# Designing a minibinder for a deazaflavin-dependent oxidoreductase

The target is a bacterial deazaflavin-dependent oxidoreductase of the nitroreductase family.

Target sequence: MSDWNAQVIAEFRANGGKVGGPFEGAPMIIVHAVGAKTGAVREVPLVYLPEDDGTMVIIASAGGAPKHPAWYHNLKANPRIEVEVGTERFAVTAEEIRDEERDLLWERIVAWRPGFGEYQEKTDRIIPLFRLT

Starting binder: NDEDDMTPEERENDQIAQHILLSIMGLAWHRDRIRQRIAELKASGEDSELVERYEREAAVISAEIEVLFDLKAEIPAKNLP

The predicted pose of the binder on its target:
Amino acid sequence: MSDWNAQVIAEFRANGGKVGGPFEGAPMIIVHAVGAKTGAVREVPLVYLPEDDGTMVIIASAGGAPKHPAWYHNLKANPRIEVEVGTERFAVTAEEIRDEERDLLWERIVAWRPGFGEYQEKTDRIIPLFRLT
Amino acid sequence: NDEDDMTPEERENDQIAQHILLSIMGLAWHRDRIRQRIAELKASGEDSELVERYEREAAVISAEIEVLFDLKAEIPAKNLP
């Protein structure tokens, strides 16, 4: 099995934060998640929702799987992380968005990209959201 | 996370799972672009034959995503919530 994540990351870095093909036009981010147990860093390429104030939202959808993605736990344990957007790498703090604020933002996410709504339909878990500031 | 203390088999399974999830993310993004194009064409009164071709393309992508979900579900996962 080829290392598809590494290929996407290499394309991201070579093309100013843009990834082509299925991701054409997608706002892409590389999250440097810090392992909860080991402190090892994993590079996670994601699509993110850009906010008007310059913050960013990432969605722990895992394609609608019944369990949260591995990086969810890492961000809960180690919320101060680095990200890459465009050609820049900088520090952010990841804060899980909860309750009514989460539900309002979820409505905006689904209006923006309906495919996220389909992920929620596949699972009983409430898909977590993180704000990166 | 527990990537550093994984067995070689667990690491391989995790890499395959990450590959599948990233593929699903890309396909879903692409399908959303096609669906947006369909909505634009319908609003402008464009040819129904072109709309039907885009609808078929979106349906193919949906089928590909379902296959990937099925493959993902068969991968043993590290104990995650």
């Amino acid at each position: 099995m080829s290392d598809w994540n590494a290929q996407v990351i290499a394309e991201f870095r070579a093309n100013g934060g843009k990834v082509g093909g299925p991701f054409e036009g997608a706002p892409m981010i590389i999250v440097h998640a810090v392992g909860a147990k080991t402190g090892a860093v994993r590079e996670v390429p994601l699509v993110y929702l850009p906010e008007d104030d310059g913050t960013m939202v990432i969605i722990a959808s895992a394609g609608g799987a019944p369990k949260h993605p591995a990086w969810y736990h890492n961000l809960k344990a180690n919320p101060r992380i680095e990200v890459e957007v465009g050609t820049e790498r900088f520090a952010v703090t990841a804060e899980e968005i909860r309750d009514e604020e989460r539900d309002l933002l979820w409505e905006r996410i689904v209006a923006w990209r309906p495919g996220f709504g389909e992920y929620q339909e596949k699972t009983d878990r409430i898909i977590p959201l993180f704000r990166l500031t | 996370n527990d990537e550093d203390d994984m067995t070689p088999e667990e690491r391989e399974n995790d890499q395959i799972a990450q590959h599948i999830l990233l593929s699903i993310m890309g396909l879903a993004w692409h399908r959303d672009r096609i669906r947006q194009r369909i909505a634009e064409l319908k609003a402008s009164g464009e040819d129904s034959e072109l709309v039907e071709r885009y609808e078929r393309e979106a349906a193919v992508i949906s089928a590909e995503i379902e296959v990937l979900f099925d493959l993902k579900a068969e991968i043993p996962a590290k104990n995650l919530p």

All structures and binding outcomes here are computed predictions, not laboratory measurements.

## Q18M and D32Q

The starting binder is our first reference. In its first helix, Gln18 grazes target Asn5 and Arg42, while Asp32 rests against target Arg113 and hydrogen-bonds to the Gly115 backbone. Which direction does binding move with Q18M and D32Q?

Prediction: Downward. Met18 meets Asn5, and Gln32 keeps Arg113 but loses the hydrogen bond. That loss may matter, though either swap could be responsible.

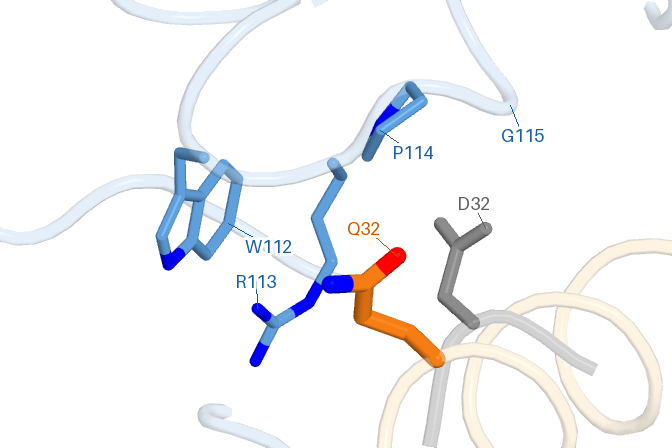
D32Q near target Arg113 and Gly115, with the old side chain gray, the new one orange and target residues blue. Only one of the repeated predictions is pictured each time, with dashes for its possible hydrogen bonds; the discussion ignores those that don't recur across predictions.

## E3D

Glu3, in the binder's N-terminal loop, forms a salt bridge with target Arg42. How does E3D alter the interaction?

Prediction: It leaves it essentially unaltered. The shorter Asp3 trades Arg42 for target Ala70, and binder Asp5 picks up target Lys37. The salt bridge seems replaceable.

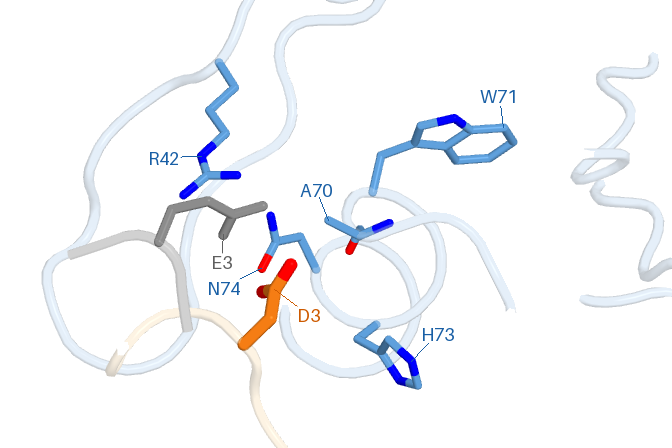
E3D near target Arg42 and Ala70, with the old binder overlaid on the new pose.

## D32M

Binder Asp32, the partner of target Arg113 and Gly115, now changes alone. Might the D32M variant bind more poorly?

Prediction: Yes, poorer binding is expected. Met32 makes no lasting contact, and binder Arg35 loses its salt bridge to target Glu118. Both replacements at 32 forfeit the Gly115 bond, suggesting that a short carboxylate suits this stretch of backbone.

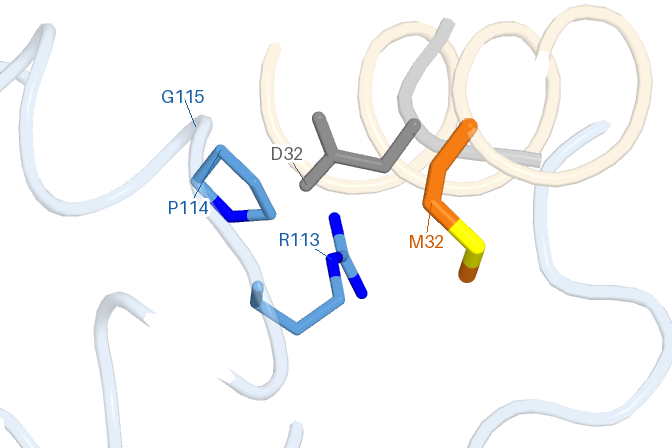
D32M beside target Arg113, Pro114 and Gly115.

## L22I and M25K

In the first helix, Leu22 nestles among target Trp4, Asn5, Val8, Phe23 and Pro45, and Met25 lies against target Phe23, Leu46 and Val47. After L22I and M25K, does the binder bind more or less avidly?

Prediction: Less avidly, it seems. Ile22 loses Asn5 and Pro45, and Lys25 retains only Phe23. Isoleucine's branching close to the backbone may fit poorly, or lysine may be unwelcome here.

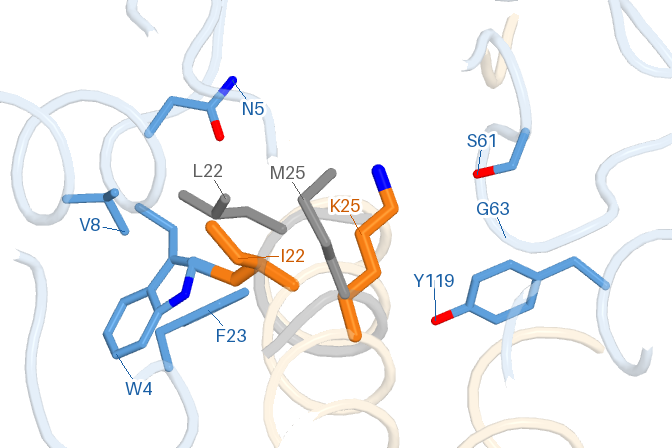
L22I and M25K among target Trp4, Val8, Phe23 and Tyr119.

## Q18E and M25I

Binder Gln18 sits just within reach of target Arg42, and Met25 covers target Phe23, Leu46 and Val47. Would dropping the Q18E, M25I variant mean missing a better binder?

Prediction: No, binding declines. Glu18 gains a salt bridge with Arg42, but Ile25 touches only Phe23. The new charge pair may not repay the lost packing.

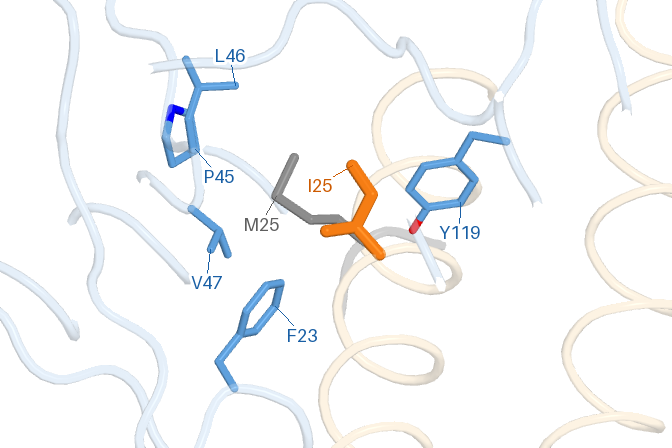
M25I near target Phe23, Leu46 and Val47.

## E3F and S23M

Binder Glu3 pairs with target Arg42, and Ser23, in the first helix, brushes target Trp4. Which way does binding move with E3F and S23M?

Prediction: Upward, and this variant becomes the reference. Phe3 lies against target Gly35, Ala40, Arg42 and Asn74, while Met23 settles on Trp4. The binder's first two residues also reach target His73 and Asn74. Both larger nonpolar side chains plausibly bury more surface, so they share the credit.

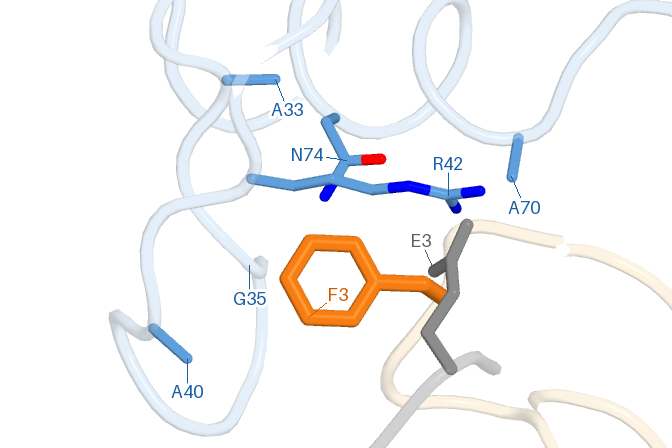
E3F near target Gly35, Ala40, Arg42 and Asn74, with the old binder overlaid on the new pose.

## N1I and L80Q

At the binder's two ends, Asn1 hydrogen-bonds through its backbone to target His73, and Leu80 skims target Lys67. How do N1I and L80Q alter the interaction?

Prediction: It is diminished. Ile1 keeps the backbone bond, while Gln80 has no stable partner. Binder Asp2 and Arg35 lose target Asn74 and Glu118, respectively, but other contacts form, leaving the cause unclear.

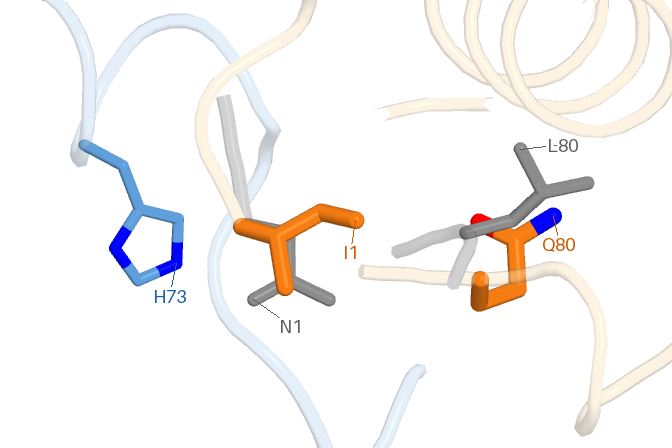
N1I and L80Q, with target His73.

## D4E and L22D

Binder Asp4 hydrogen-bonds to the backbone of target loop Ala36–Thr38 and to the Thr38 side chain. Leu22 fills the patch around target Trp4 and Phe23. Might the D4E, L22D variant bind more poorly?

Prediction: Yes, it should. Glu4 hardly reaches Thr38, and Asp22 keeps only Trp4. Glutamate is probably too long for the loop, and a carboxylate is costly to bury in a greasy patch.

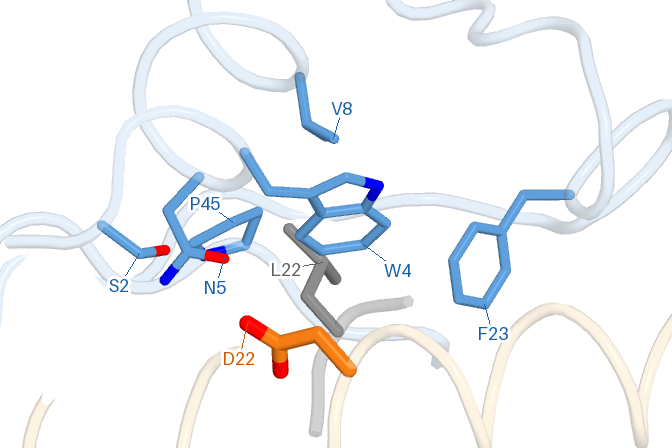
L22D facing target Trp4, Val8, Phe23 and Pro45.

## L22P and R33I

Binder Leu22 occupies that same patch, while Arg33, farther along the helix, hydrogen-bonds to the backbone of target Gly21, Pro22 and Glu24. After L22P and R33I, is binding more or less avid?

Prediction: Far less avid, it seems. Pro22 touches only Trp4, and Ile33 merely grazes target Arg113. Proline tends to disrupt helices, and isoleucine's side chain cannot donate hydrogen bonds, so both may contribute.

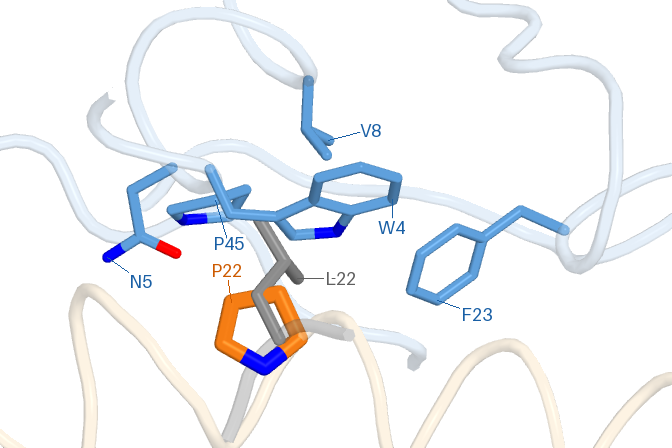
L22P facing target Trp4, Phe23 and Pro45.

## H19Y and L80A

His19, in the first helix, hydrogen-bonds to target Asp3 and leans on target Asn5. Binder Leu80 lightly touches target Lys67. Would discarding the H19Y, L80A variant cost us a better binder?

Prediction: No, binding weakens. Tyr19 exchanges those partners for target Trp4, while Ala80 still skims Lys67. Lost polar contact at 19 is a possible cause.

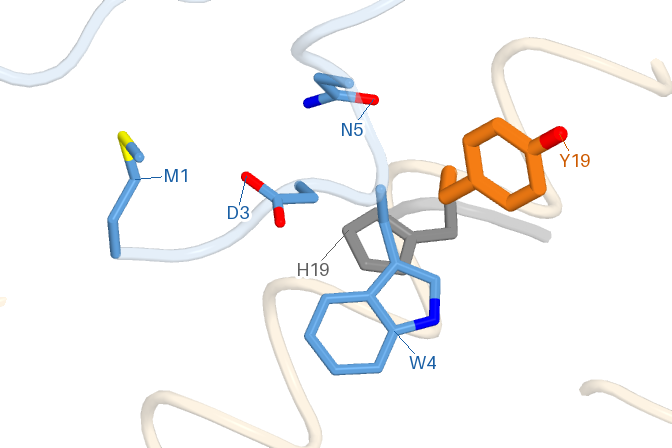
H19Y beside target Asp3, Trp4 and Asn5.

## H19N

Binder His19, next to target Asp3 and Asn5, now changes alone. Which direction does binding move with H19N?

Prediction: Upward, giving a new reference. Asn19 contacts target Asp3 and Trp4 and hydrogen-bonds to the backbone of Trp4 and Asn5. A compact amide probably reaches backbone groups that the histidine and tyrosine rings cannot.

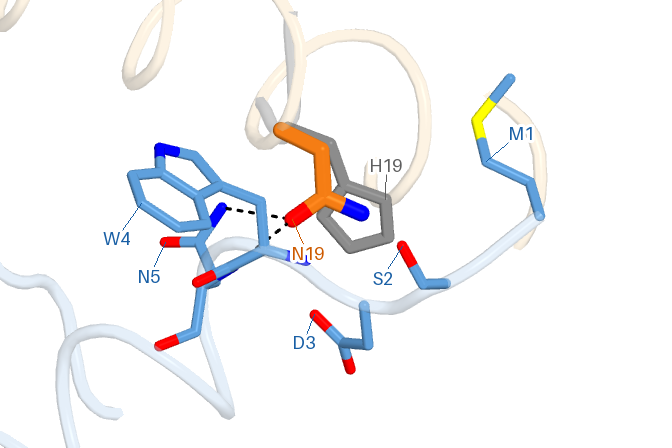
H19N beside target Asp3, Trp4 and Asn5.

## Q18L and P81L

Binder Gln18 grazes target Asn5 and Arg42, and the terminal Pro81 rests on target Ala62 and Pro69. How do Q18L and P81L alter the interaction?

Prediction: It is diminished. Leu18 meets Arg42, but Leu81 finds no lasting partner. The tail may need proline's rigidity, although every variant replacing Gln18 has also fared worse.

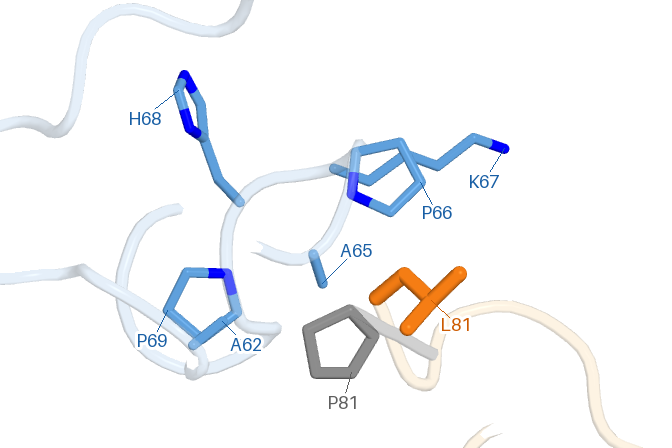
P81L near target Ala62 and Pro69.

## S48P

Ser48, in the binder's second helix, makes no sustained target contact. Might the S48P variant bind more poorly?

Prediction: No, binding should be similar, so the reference stays. Pro48 is likewise clear of the target, and proline is often tolerated near the start of a helix.

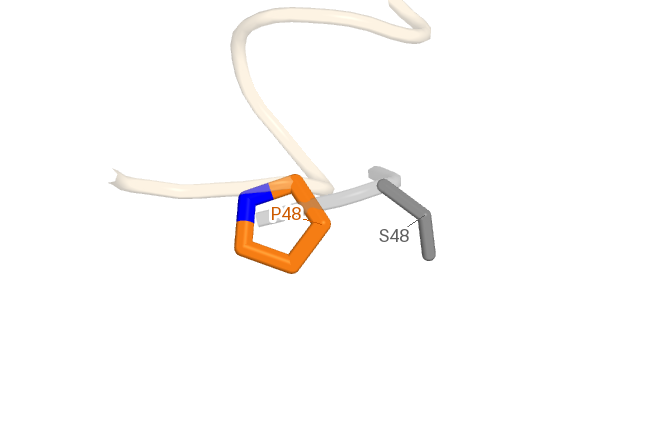
S48P, with no target residue close enough to draw.

## D4S and L21G

Binder Asp4 grips target loop Ala36–Thr38, and Leu21, in the first helix, rests on target Ala62. After D4S and L21G, is binding more or less avid?

Prediction: Less avid, it seems. Ser4 holds Thr38 but loses the backbone bonds, and Gly21 loses Ala62. Either loss could matter, and glycine may also loosen the helix.

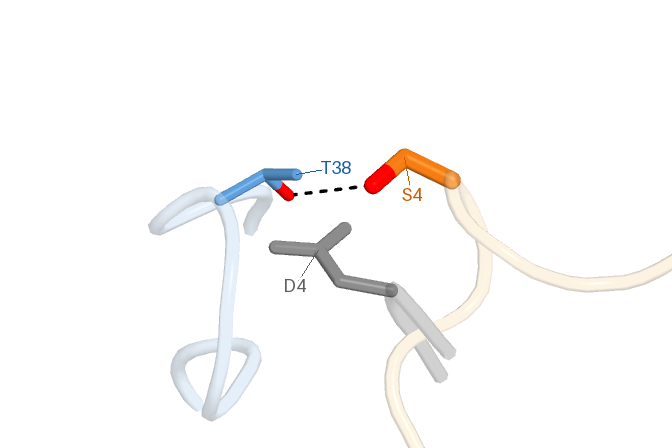
D4S beside target Thr38, with the old binder overlaid on the new pose.

## F69L

Phe69, in the second helix, lies against target Gly63 and Lys122. Would skipping F69L mean missing a better binder?

Prediction: No, it binds about the same. Leu69 keeps both partners, so the aromatic ring appears optional.

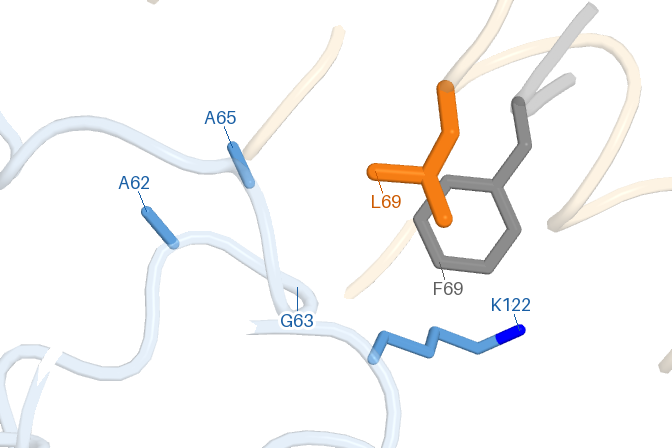
F69L near target Gly63 and Lys122.

## N1S and M25D

Binder Asn1 now only brushes target Ala70 and His73, while Met25 covers target Phe23, Leu46 and Val47. Which way does binding move with N1S and M25D?

Prediction: Upward, and both swaps enter the reference. Asp25 keeps Phe23 and hydrogen-bonds to target Tyr119. Ser1 bonds through its backbone to His73, and binder Asp2 gains a bond to target Asn74. Like lysine and isoleucine, Asp25 gives up Leu46 and Val47, but the Tyr119 bond may compensate. The gain could also come from Ser1.

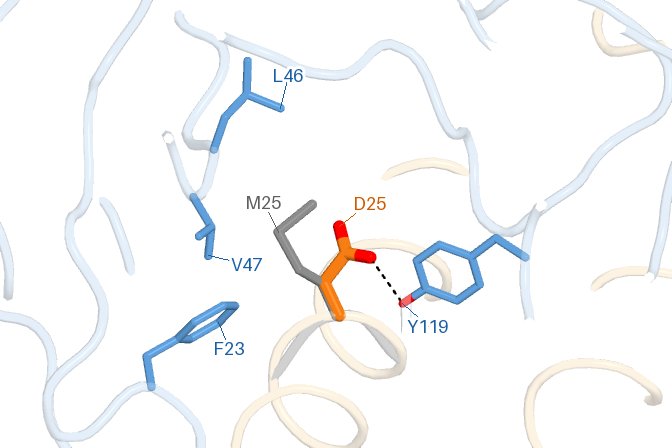
M25D near target Phe23 and Tyr119.

## D2R

Binder Asp2 touches target His73 and hydrogen-bonds to Asn74 and the Ala36 backbone. How does D2R alter the interaction?

Prediction: It leaves it about the same, and the swap is not kept. Arg2 lies against all three without those bonds, while binder Phe3 gains a backbone bond to Asn74. Either charge seems acceptable here.

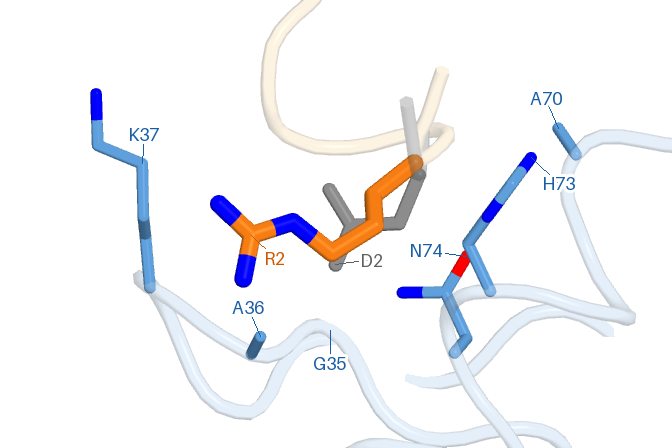
D2R near target Ala36, His73 and Asn74.

## The resulting design

The best design carries N1S, E3F, H19N, S23M and M25D. It is predicted to bind far better than the start, with a confidently modelled interface.

Final binder: SDFDDMTPEERENDQIAQNILLMIDGLAWHRDRIRQRIAELKASGEDSELVERYEREAAVISAEIEVLFDLKAEIPAKNLP

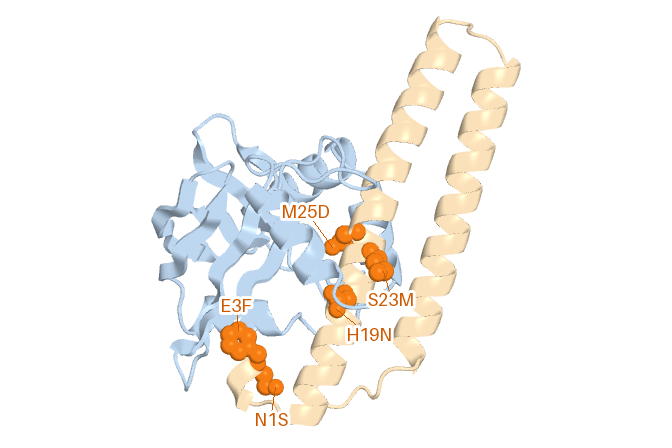
The final complex, with the target pale blue, the binder pale orange and side chains changed from the start as orange spheres.

## What this target wants

Along the binder's first helix, the predictions favor Asn19 against the target's N-terminal backbone, Leu22 in the Trp4–Phe23 patch, and Asp32 by target Gly115. Paired swaps also support Met23 on target Trp4, Asp25 by Tyr119, and keeping Arg33 by the Glu24 backbone. Binder Trp29, never varied, packs broadly among target Phe23, Pro27, Val47 and Trp112, while binder Arg31 and Arg35 pair with target Glu118.

In the binder's N-terminal loop, the predictions favor Ser1 near target His73, aromatic Phe3 against Arg42, and Asp4 in the Ala36–Thr38 loop. Binder positions 2, 48 and 69 tolerate the swaps tried.

The predictions disfavor methionine at 32 and, on evidence from paired swaps, replacing Asp4 or Leu22, especially with a proline in mid-helix. A new salt bridge alone is no assurance of better predicted binding.